Antibody Fv swaps against a cupin domain protein

The target is a cupin domain-containing protein from an Acidimicrobiia bacterium.

Target sequence: MPVIRLEEMPEIAQTGPGLDTIIMKKVIGSSKSDPSFTGPDDTSSLSITHVRVWGQLRRTICNESDRVLFIVEGGGVALVGYEPPQGFKSGDFILIPKGTPYECEGDFTYLVINSPAYREGTDFPA

Starting Fv, numbered sequentially along each chain: VH: EVQLVQSGGGLVQPGRSLRLSCTASGFRFLMARMSWVRQAPGKGLEWVGFINAKALGGTTEYAASVKGRFTISRDDSKSIAYLQMNSLKTEDTAVYYCTRLGRSLAYWGQGTLVTVSS VL: DVVMTQSPLSLPVTPGEPASISCRSSQSLLLDEGKYSLDWYLQKPGQSPQLLIYLASRRASGVPDRFSGSGSGTDFTLKISRVEAEDVGVYYCMQIDKDYIVTFGPGTKVDIK

The predicted pose of the binder on its target:
């Protein structure tokens, strides 16, 4: 089905302190490489996940995929690689090349776009 | 683990000034909003104000009861938040807590007593 | 400005019995669909406040499941299914608005009878 409706996607909540609440809806991806992806369309060329964050995205590195974070709503602070922290707001794009550690903090909603599609087990603490 | 270790405080006369410090560890202080909350003896919790991360402009907001007299600042190189309290009044007598301001106040300092009395 | 109220202000309890605390806000605390910016804190005697419930209904890490939060809009409830002696203290509801302005309720003192 070419139109994928966000409200029909299952929520995946990550547990943590109240400052680190993360709720994901996986919209596009590969069920072969990511068992938590149950969306209607399956592709390995890219993945898209809708993410709601209240708090901190812990510092993470992925060596396999380039990432773009498109900020749908809200704002916060991003630290990408070893650059100084930068504020972000709705409408902003954050480029995170493969092999680049990053973290964020705020009250915001974003789309994370990976190319190639996210594969389970490839996000590491940095 | 997250720690917020407070210092400063004590007995001061009305009209005088005092600066409280809150030293943070266990998280990236430079990315965080920091807030102060106070509690007068036998009373409830009262929000004092906050300071944004520098990357968000380092802006501040204050409760009406302290606006114009109190200033929140930060030293990101030392991971310290400050509360500068000027023109102190007896009604400012309270335990002052620093806290990390997110969607919730999950991390609190141990509290610092400020007594304003002649 | 958001005004927060709590009822009751004093709640004597018997260990093993349920307890319930109400919180009301002067305006809706809706953040997102089904999500509300309402926290509950417990301040035990001589301690700093500790987070119990956030987003109206989610337990913070390490909080026993006898604590539960519910509510929507302007009306919220904290329930303790079976009160224990360690639950004594003052319970505060709290909201943080979109500009990060914080408002606490007046507190509910929970004591053993």
């Amino acid at each position: 089905m070419p139109v994928i409706r966000l409200e029909e996607m299952p929520e995946i909540a990550q547990t943590g302190p109240g400052l680190d609440t993360i709720i994901m809806k996986k919209v596009i991806g590969s069920s072969k490489s990511d068992p938590s992806f149950t969306g209607p369309d399956d592709t390995s060329s890219l993945s898209i996940t809708h993410v709601r964050v209240w708090g901190q995205l812990r510092r993470t590195i992925c060596n396999e995929s380039d990432r773009v974070l498109f900020i749908v709503e809200g704002g916060g602070v991003a630290l990408v690689g070893y650059e100084p922290p930068q504020g972000f707001k709705s409408g902003d794009f954050i480029l995170i090349p493969k092999g680049t550690p990053y973290e964020c903090e705020g009250d915001f909603t974003y789309l994370v776009i990976n190319s190639p599609a996210y594969r389970e087990g490839t996000d590491f603490p940095a | 683990e997250v720690q917020l270790v407070q210092s400063g405080g004590g007995l001061v006369q009305p009209g005088r000034s005092l600066r409280l410090s809150c030293t943070a560890s266990g998280f990236r202080f430079l990315m965080a909003r920091m807030s102060w909350v106070r509690q007068a003896p036998g009373k409830g919790l009262e929000w004092v104000g906050f300071i944004n991360a520098k990357a968000l402009g380092g802006t501040t907001e204050y409760a009406a009861s302290v606006k114009g007299r109190f200033t929140i600042s930060r030293d990101d190189s030392k991971s310290i938040a400050y509360l500068q309290m000027n023109s102190l009044k007896t009604e400012d007598t309270a335990v002052y807590y620093c806290t990390r301001l997110g969607r919730s106040l999950a991390y609190w300092g141990q509290g610092t007593l400020v007594t304003v009395s002649s | 400005d958001v005004v927060m109220t709590q009822s009751p202000l004093s709640l004597p309890v018997t260990p093993g019995e349920p307890a319930s605390i109400s919180c009301r806000s002067s305006q809706s605390l809706l953040l997102d669909e089904g999500k509300y910016s309402l926290d509950w804190y417990l301040q035990k005697p001589g301690q700093s406040p500790q987070l119990l419930i956030y987003l109206a209904s989610r337990r913070a890490s390490g909080v026993p499941d006898r604590f539960s939060g519910s509510g929507s809009g302007t009306d919220f409830t904290l329930k303790i299914s079976r009160v224990e002696a360690e639950d004594v203290g003052v319970y505060y509801c709290m909201q943080i608005d979109k500009d990060y302005i914080v408002t606490f309720g007046p507190g509910t003192k929970v004591d053993i009878k």

All structures and binding effects here come from computer prediction, not laboratory measurement.

VH A32S/L101Q with VL D32E is expected to weaken binding. VH Ser32 gains a hydrogen bond to target Glu105, VL Glu32 keeps the salt bridge to target Arg52, and VH 101 stays off the interface. VH Arg103 loses its salt bridge to target Asp107, which may outweigh the gains. The starting Fv remains the parent sequence, meaning the best design so far.

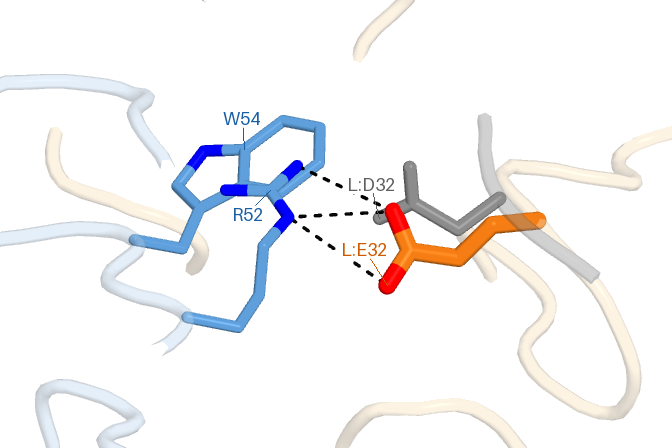
VL D32E near target Arg52 and Trp54, with the old side chain gray, the new one orange and target residues blue. Here and below, any dashes link polar atoms that lie close in one sampled model; some don't hold up in repeat predictions, and the text doesn't count them.

For VL R58K, the prediction is no departure from the parent sequence. This CDR-L2 arginine only grazes target Thr21 and Ile23, and lysine makes no lasting contact, so little seems at stake. The swap is not kept.

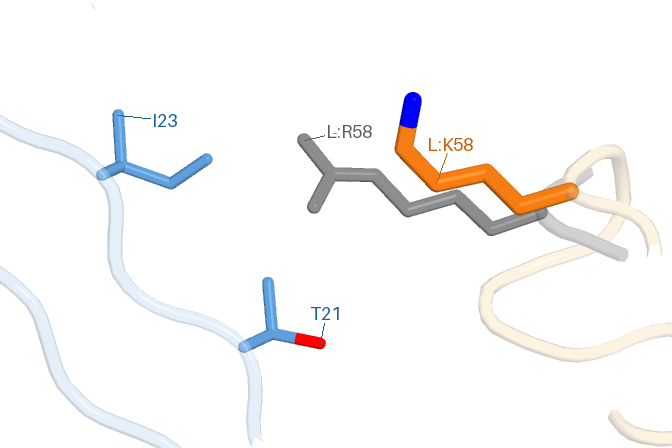
VL R58K near target Thr21 and Ile23.

Compared with the parent sequence, VH A32R/A106S with VL D32Y shows essentially unchanged predicted affinity. VH Arg32 pairs with target Glu105 while VH Arg100 lets go of it, and VH Ser106 touches target Leu19 as alanine did. VL Tyr32 trades a salt bridge for packing against target Ile23, Arg52 and Trp54. These exchanges may cancel, and none is kept.

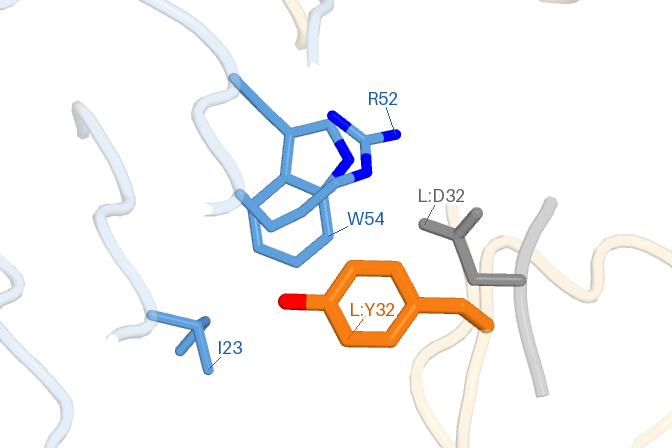
VL D32Y near target Ile23, Arg52 and Trp54.

With VH Y107V and VL D32Y, modelled association is favored over the parent sequence. The tyrosine in CDR-L1 again replaces a salt bridge, lying against target Arg52 and Trp54, both good partners for an aromatic ring. VH 107 loses a faint contact with target Pro17, and the pose shifts, bringing VH Leu105 onto target Gly55 and Gln56. Either swap could be responsible, and both join the parent sequence.

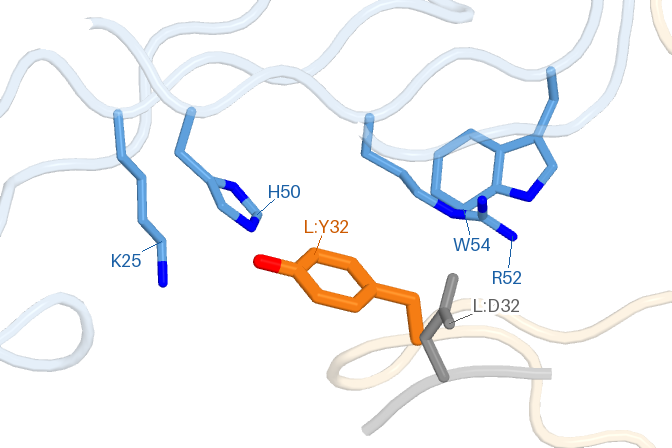
VL D32Y among target Lys25, His50, Arg52 and Trp54.

VH L30F/G102R with VL Y32D is predicted to be affinity-lowering. VH Phe30 sits on target Pro85 as leucine did, and VH Arg102 adds salt bridges to target Asp20 and Glu105. VL Asp32 regains target Arg52, but VH Leu105 leaves target Gly55 and Gln56. The extra charge pairs apparently cannot offset the altered packing, and the design is dropped.

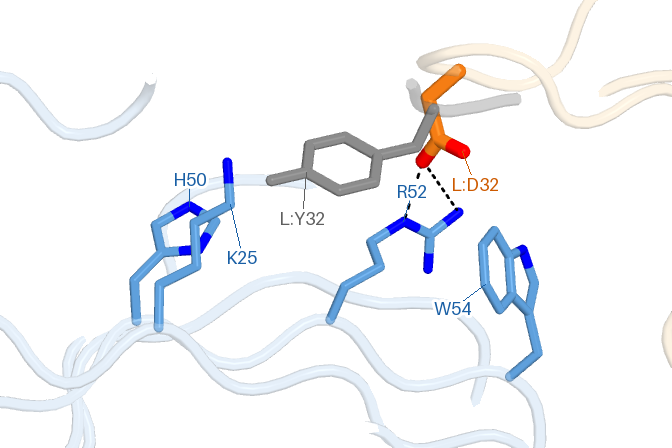
VL Y32D among target Lys25, His50, Arg52 and Trp54.

Once VH A55N and VL R58N are made, the predicted interaction is severely undermined. In the parent sequence, VH Ala55 in CDR-H2 nestles against target Val77, Pro85 and Gln86 and shares a backbone hydrogen bond with Gly87, while VL Arg58 bonds to the backbone of target Asp20. Asparagine may crowd the alanine's site, but this discarded design has no reliable pose to check.

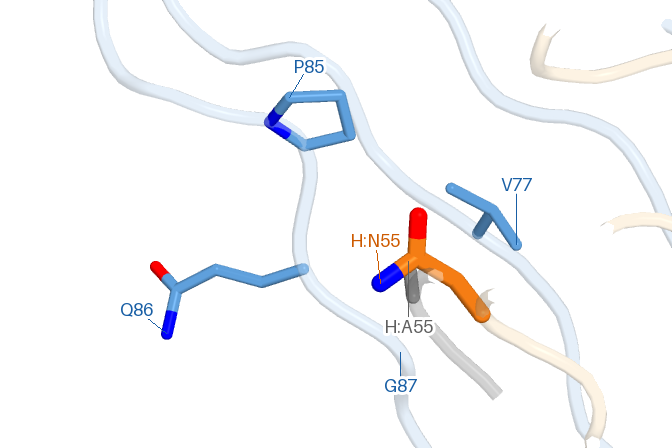
VH A55N near target Val77, Pro85, Gln86 and Gly87.

VH M31K with VL Y54S is expected to weaken binding sharply. VH Met31 in CDR-H1 had covered target Val77, Leu79 and Glu103 through Glu105, and framework VL Tyr54 had hydrogen-bonded to target Asp20 and touched Thr21. Burying a charge or removing the ring could each be costly, though the new pose is too uncertain to tell. Neither is kept.

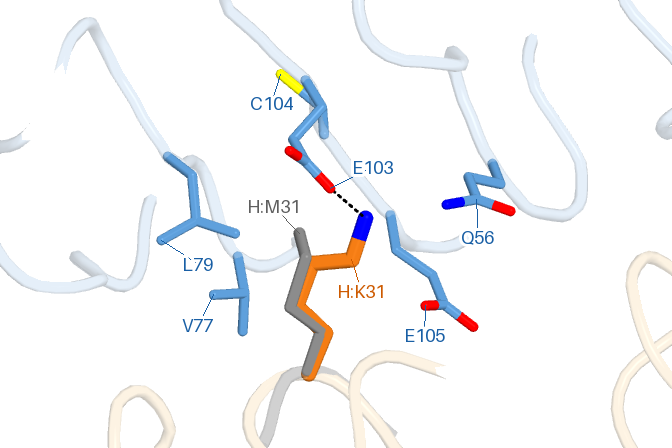
VH M31K near target Val77, Leu79, Glu103, Cys104 and Glu105.

For VL K35Y, the prediction is an improvement over the parent sequence. Tyrosine keeps this CDR-L1 position's packing against target Ile23 and Trp54 and adds a hydrogen bond to Glu11. An uncharged ring probably suits that greasy surface better than lysine. This swap is carried forward.

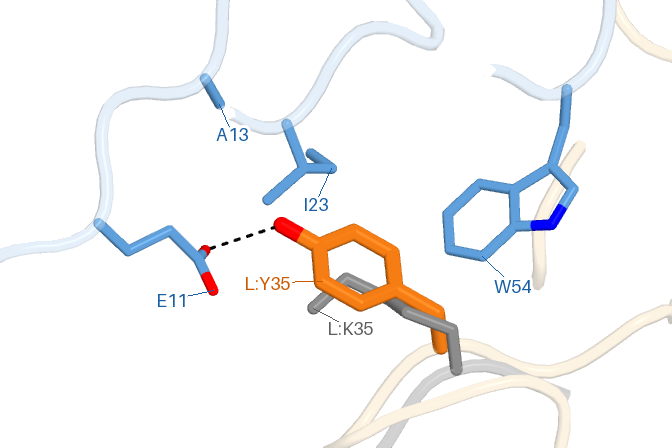
VL K35Y near target Glu11, Ala13, Ile23 and Trp54.

Against the new parent sequence, VL Y35V shows about the same predicted affinity. Valine touches only target Trp54, but VL Tyr32 picks up the Glu11 hydrogen bond and Ile23 contact, which may compensate. VL Tyr35 stays.

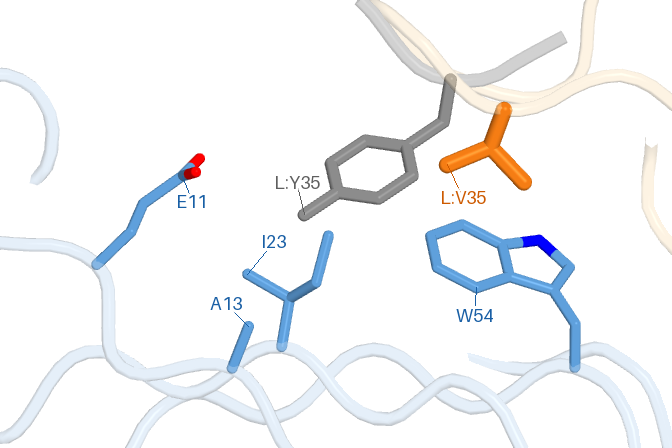
VL Y35V near target Glu11, Ala13, Ile23 and Trp54.

With VH R28T and VL R58I, modelled association is on par with the parent sequence. VH Thr28 replaces a salt bridge to target Glu103 with a hydrogen bond and loses contact with Leu79, but also removes a like charge beside target Arg59. VL Ile58 settles against target Thr15. The trade looks even, and neither swap is adopted.

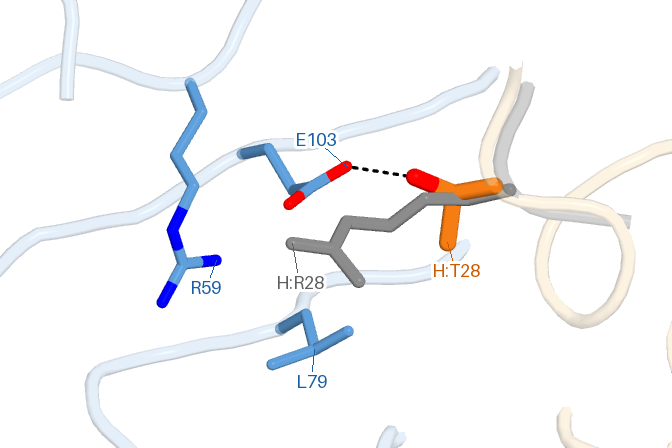
VH R28T near target Arg59, Leu79 and Glu103.

VL E33L/Y35R is computed to lower affinity. VL Leu33 removes a like charge near target Glu11 but forfeits a salt bridge to Lys25. VL Arg35 still reaches target Ile23 and Trp54, without the Glu11 hydrogen bond. Either lost polar contact could matter, as could returning a charge to that surface. Both swaps are dropped.

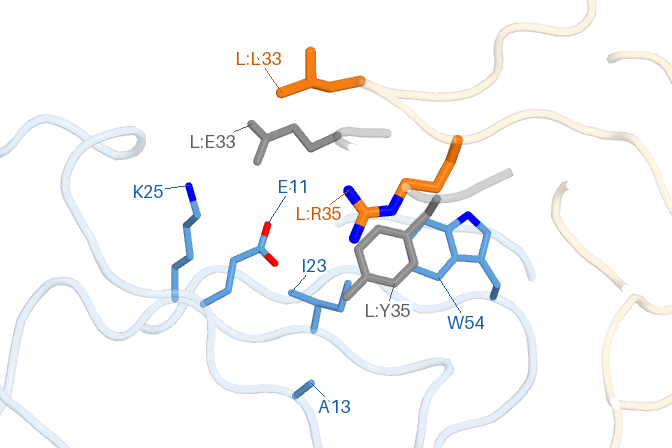
VL E33L/Y35R near target Glu11, Ile23, Lys25 and Trp54.

Once VH L56V/R100Y/R103Y is made, the predicted interaction is badly weakened. VH Leu56 had rested on target Gly76 and Val77, while the CDR-H3 arginines had paired with target Glu105 and Asp107. Tyrosine cannot supply those charges, a plausible cause, though no dependable pose emerges. The parent sequence stands.

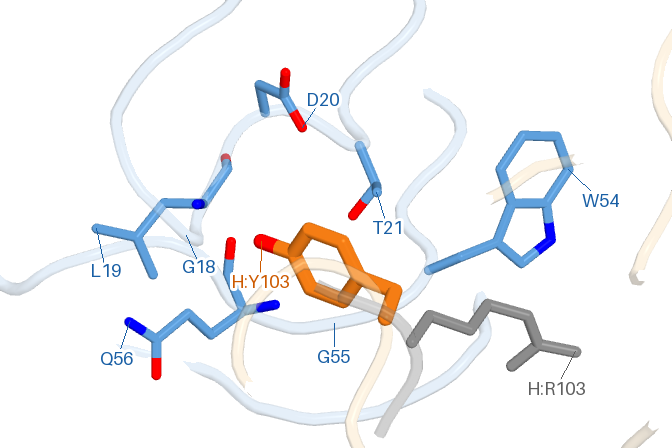
VH R103Y, laid onto the parent sequence's pose, near target Asp20, Trp54, Gly55 and Gln56.

VH L30F/A55K is expected to weaken binding. The Fv adopts a different pose, with VH Phe30 off target Pro85 and VH Lys55 merely brushing Pro97, away from the alanine's Val77, Pro85 and Gln86 site. As with asparagine, a larger side chain may not fit there. The design is set aside.

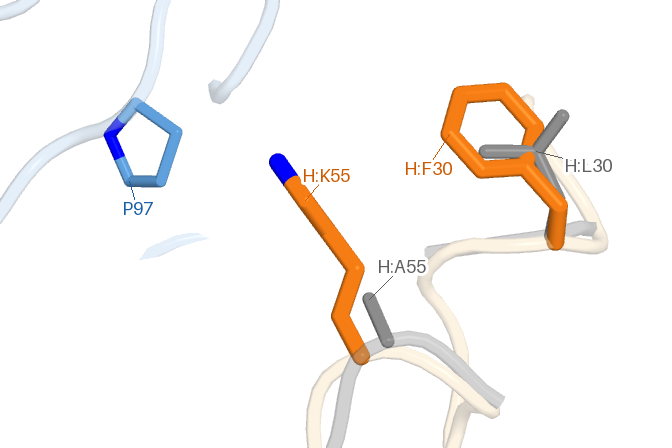
VH L30F/A55K near target Pro97, with the old binder laid onto the new pose.

For VH L105G with VL R58Y/Y100T, the prediction is a decline from the parent sequence. Glycine gives up the CDR-H3 leucine's packing on target Gly55, Gln56 and Glu105, and VL Thr100 in CDR-L3 loses target Asp107. VL Tyr58 gains target Thr15, apparently too little to repay the lost surface. None is kept.

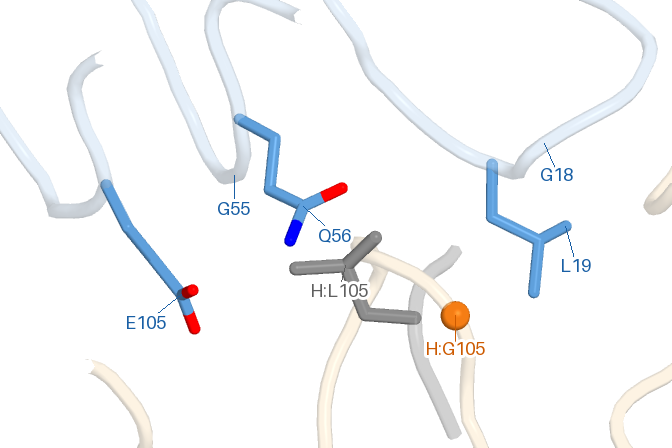
VH L105G near target Gly55, Gln56 and Glu105.

Compared with the parent sequence, VH M31F shows a loss of predicted affinity. Phenylalanine keeps target Val77, Leu79, Glu103 and Glu105 but misses Ala78 and Cys104. This lone swap suggests that flexible methionine fits between these strands better than a rigid ring, so methionine stays.

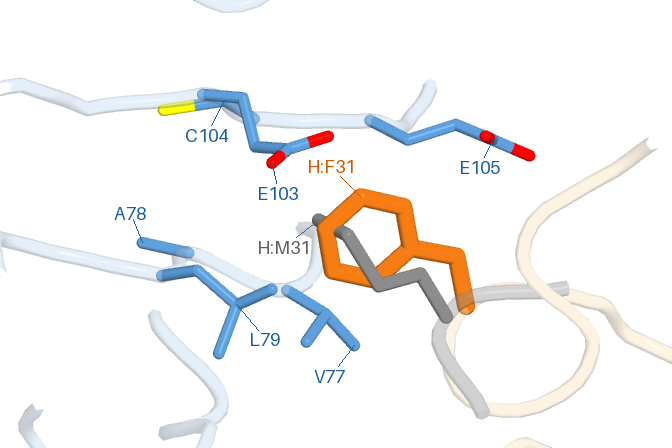
VH M31F near target Val77, Ala78, Leu79 and Cys104.

With VH S104F and VL Y35W/L55Y, modelled association is strongly disfavored. VH Phe104 now presses on target Pro17 and Gly18. VL Trp35 gains target Ala13 but loses the Glu11 hydrogen bond, and VL Tyr55 adds target Trp54 and a hydrogen bond to Thr21. VH Leu105 loses target Gly55 and Gln56. Crowding is possible, but the contacts do not explain so large a drop. The design is dropped.

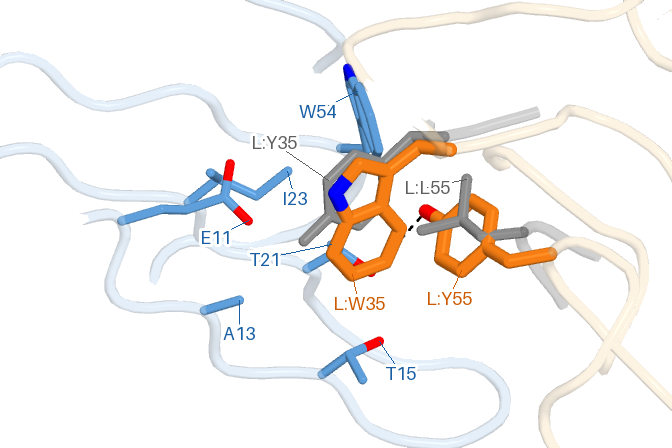
VL Y35W/L55Y near target Glu11, Ala13, Thr21, Ile23 and Trp54.

VH G102K/A106L with VL Y100F is predicted to be affinity-enhancing. Two CDR-H3 positions that lacked steady contacts now engage: VH Lys102 forms a salt bridge with target Asp20 and lies against Glu105, and VH Leu106 covers target Gly18 and Leu19. VL Phe100 keeps target Asp107. VH Leu105 leaves target Gly55 and Gln56 here too, so that contact seems dispensable. The credit is shared, and all three swaps are kept.

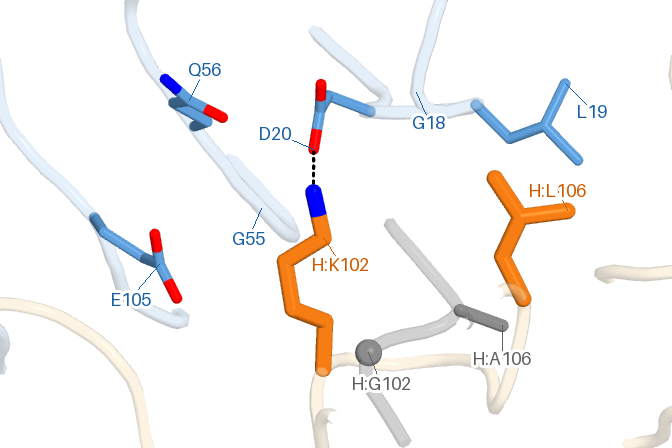
VH G102K/A106L near target Gly18, Leu19, Asp20 and Glu105.

That design is the best overall, carrying VH G102K/A106L/Y107V and VL D32Y/K35Y/Y100F. It is predicted to bind far better than the starting Fv, with a confidently modelled interface.

Final sequence: VH: EVQLVQSGGGLVQPGRSLRLSCTASGFRFLMARMSWVRQAPGKGLEWVGFINAKALGGTTEYAASVKGRFTISRDDSKSIAYLQMNSLKTEDTAVYYCTRLKRSLLVWGQGTLVTVSS VL: DVVMTQSPLSLPVTPGEPASISCRSSQSLLLYEGYYSLDWYLQKPGQSPQLLIYLASRRASGVPDRFSGSGSGTDFTLKISRVEAEDVGVYYCMQIDKDFIVTFGPGTKVDIK

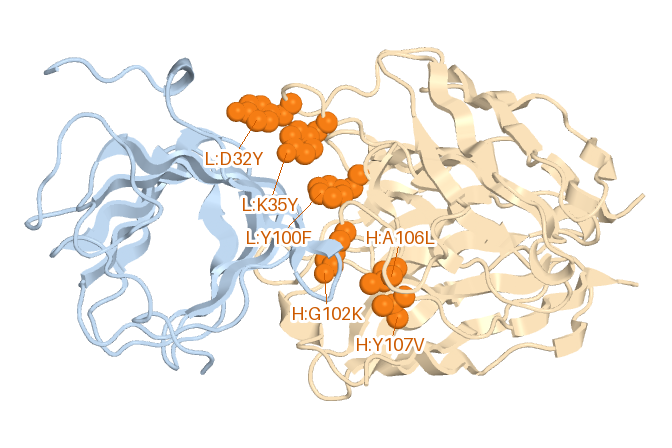
The final complex, with the target pale blue, the binder pale orange and side chains that differ from the start as orange spheres.

The predictions favor uncharged packing around target Ile23 and Trp54, supplied by VL Leu31, Tyr32, Tyr35 and Leu55, with valine also tolerated at VL 35. Around target Val77, Leu79 and Pro85, they favor flexible VH Met31 and small VH Ala55, flanked by VH Leu30 and Leu56. The target's acidic Asp20, Glu105 and Asp107 appear to want positive partners, here VH Lys102, Arg100 and Arg103, with hydrophobic VH Leu106 covering nearby Leu19. VH 28 and VL 58 look more forgiving.

The predictions argue against phenylalanine at VH 31. Less certainly, since these swaps came in groups, they also argue against lysine there, larger residues at VH 55, removing the CDR-H3 arginines and adding several bulky rings at once.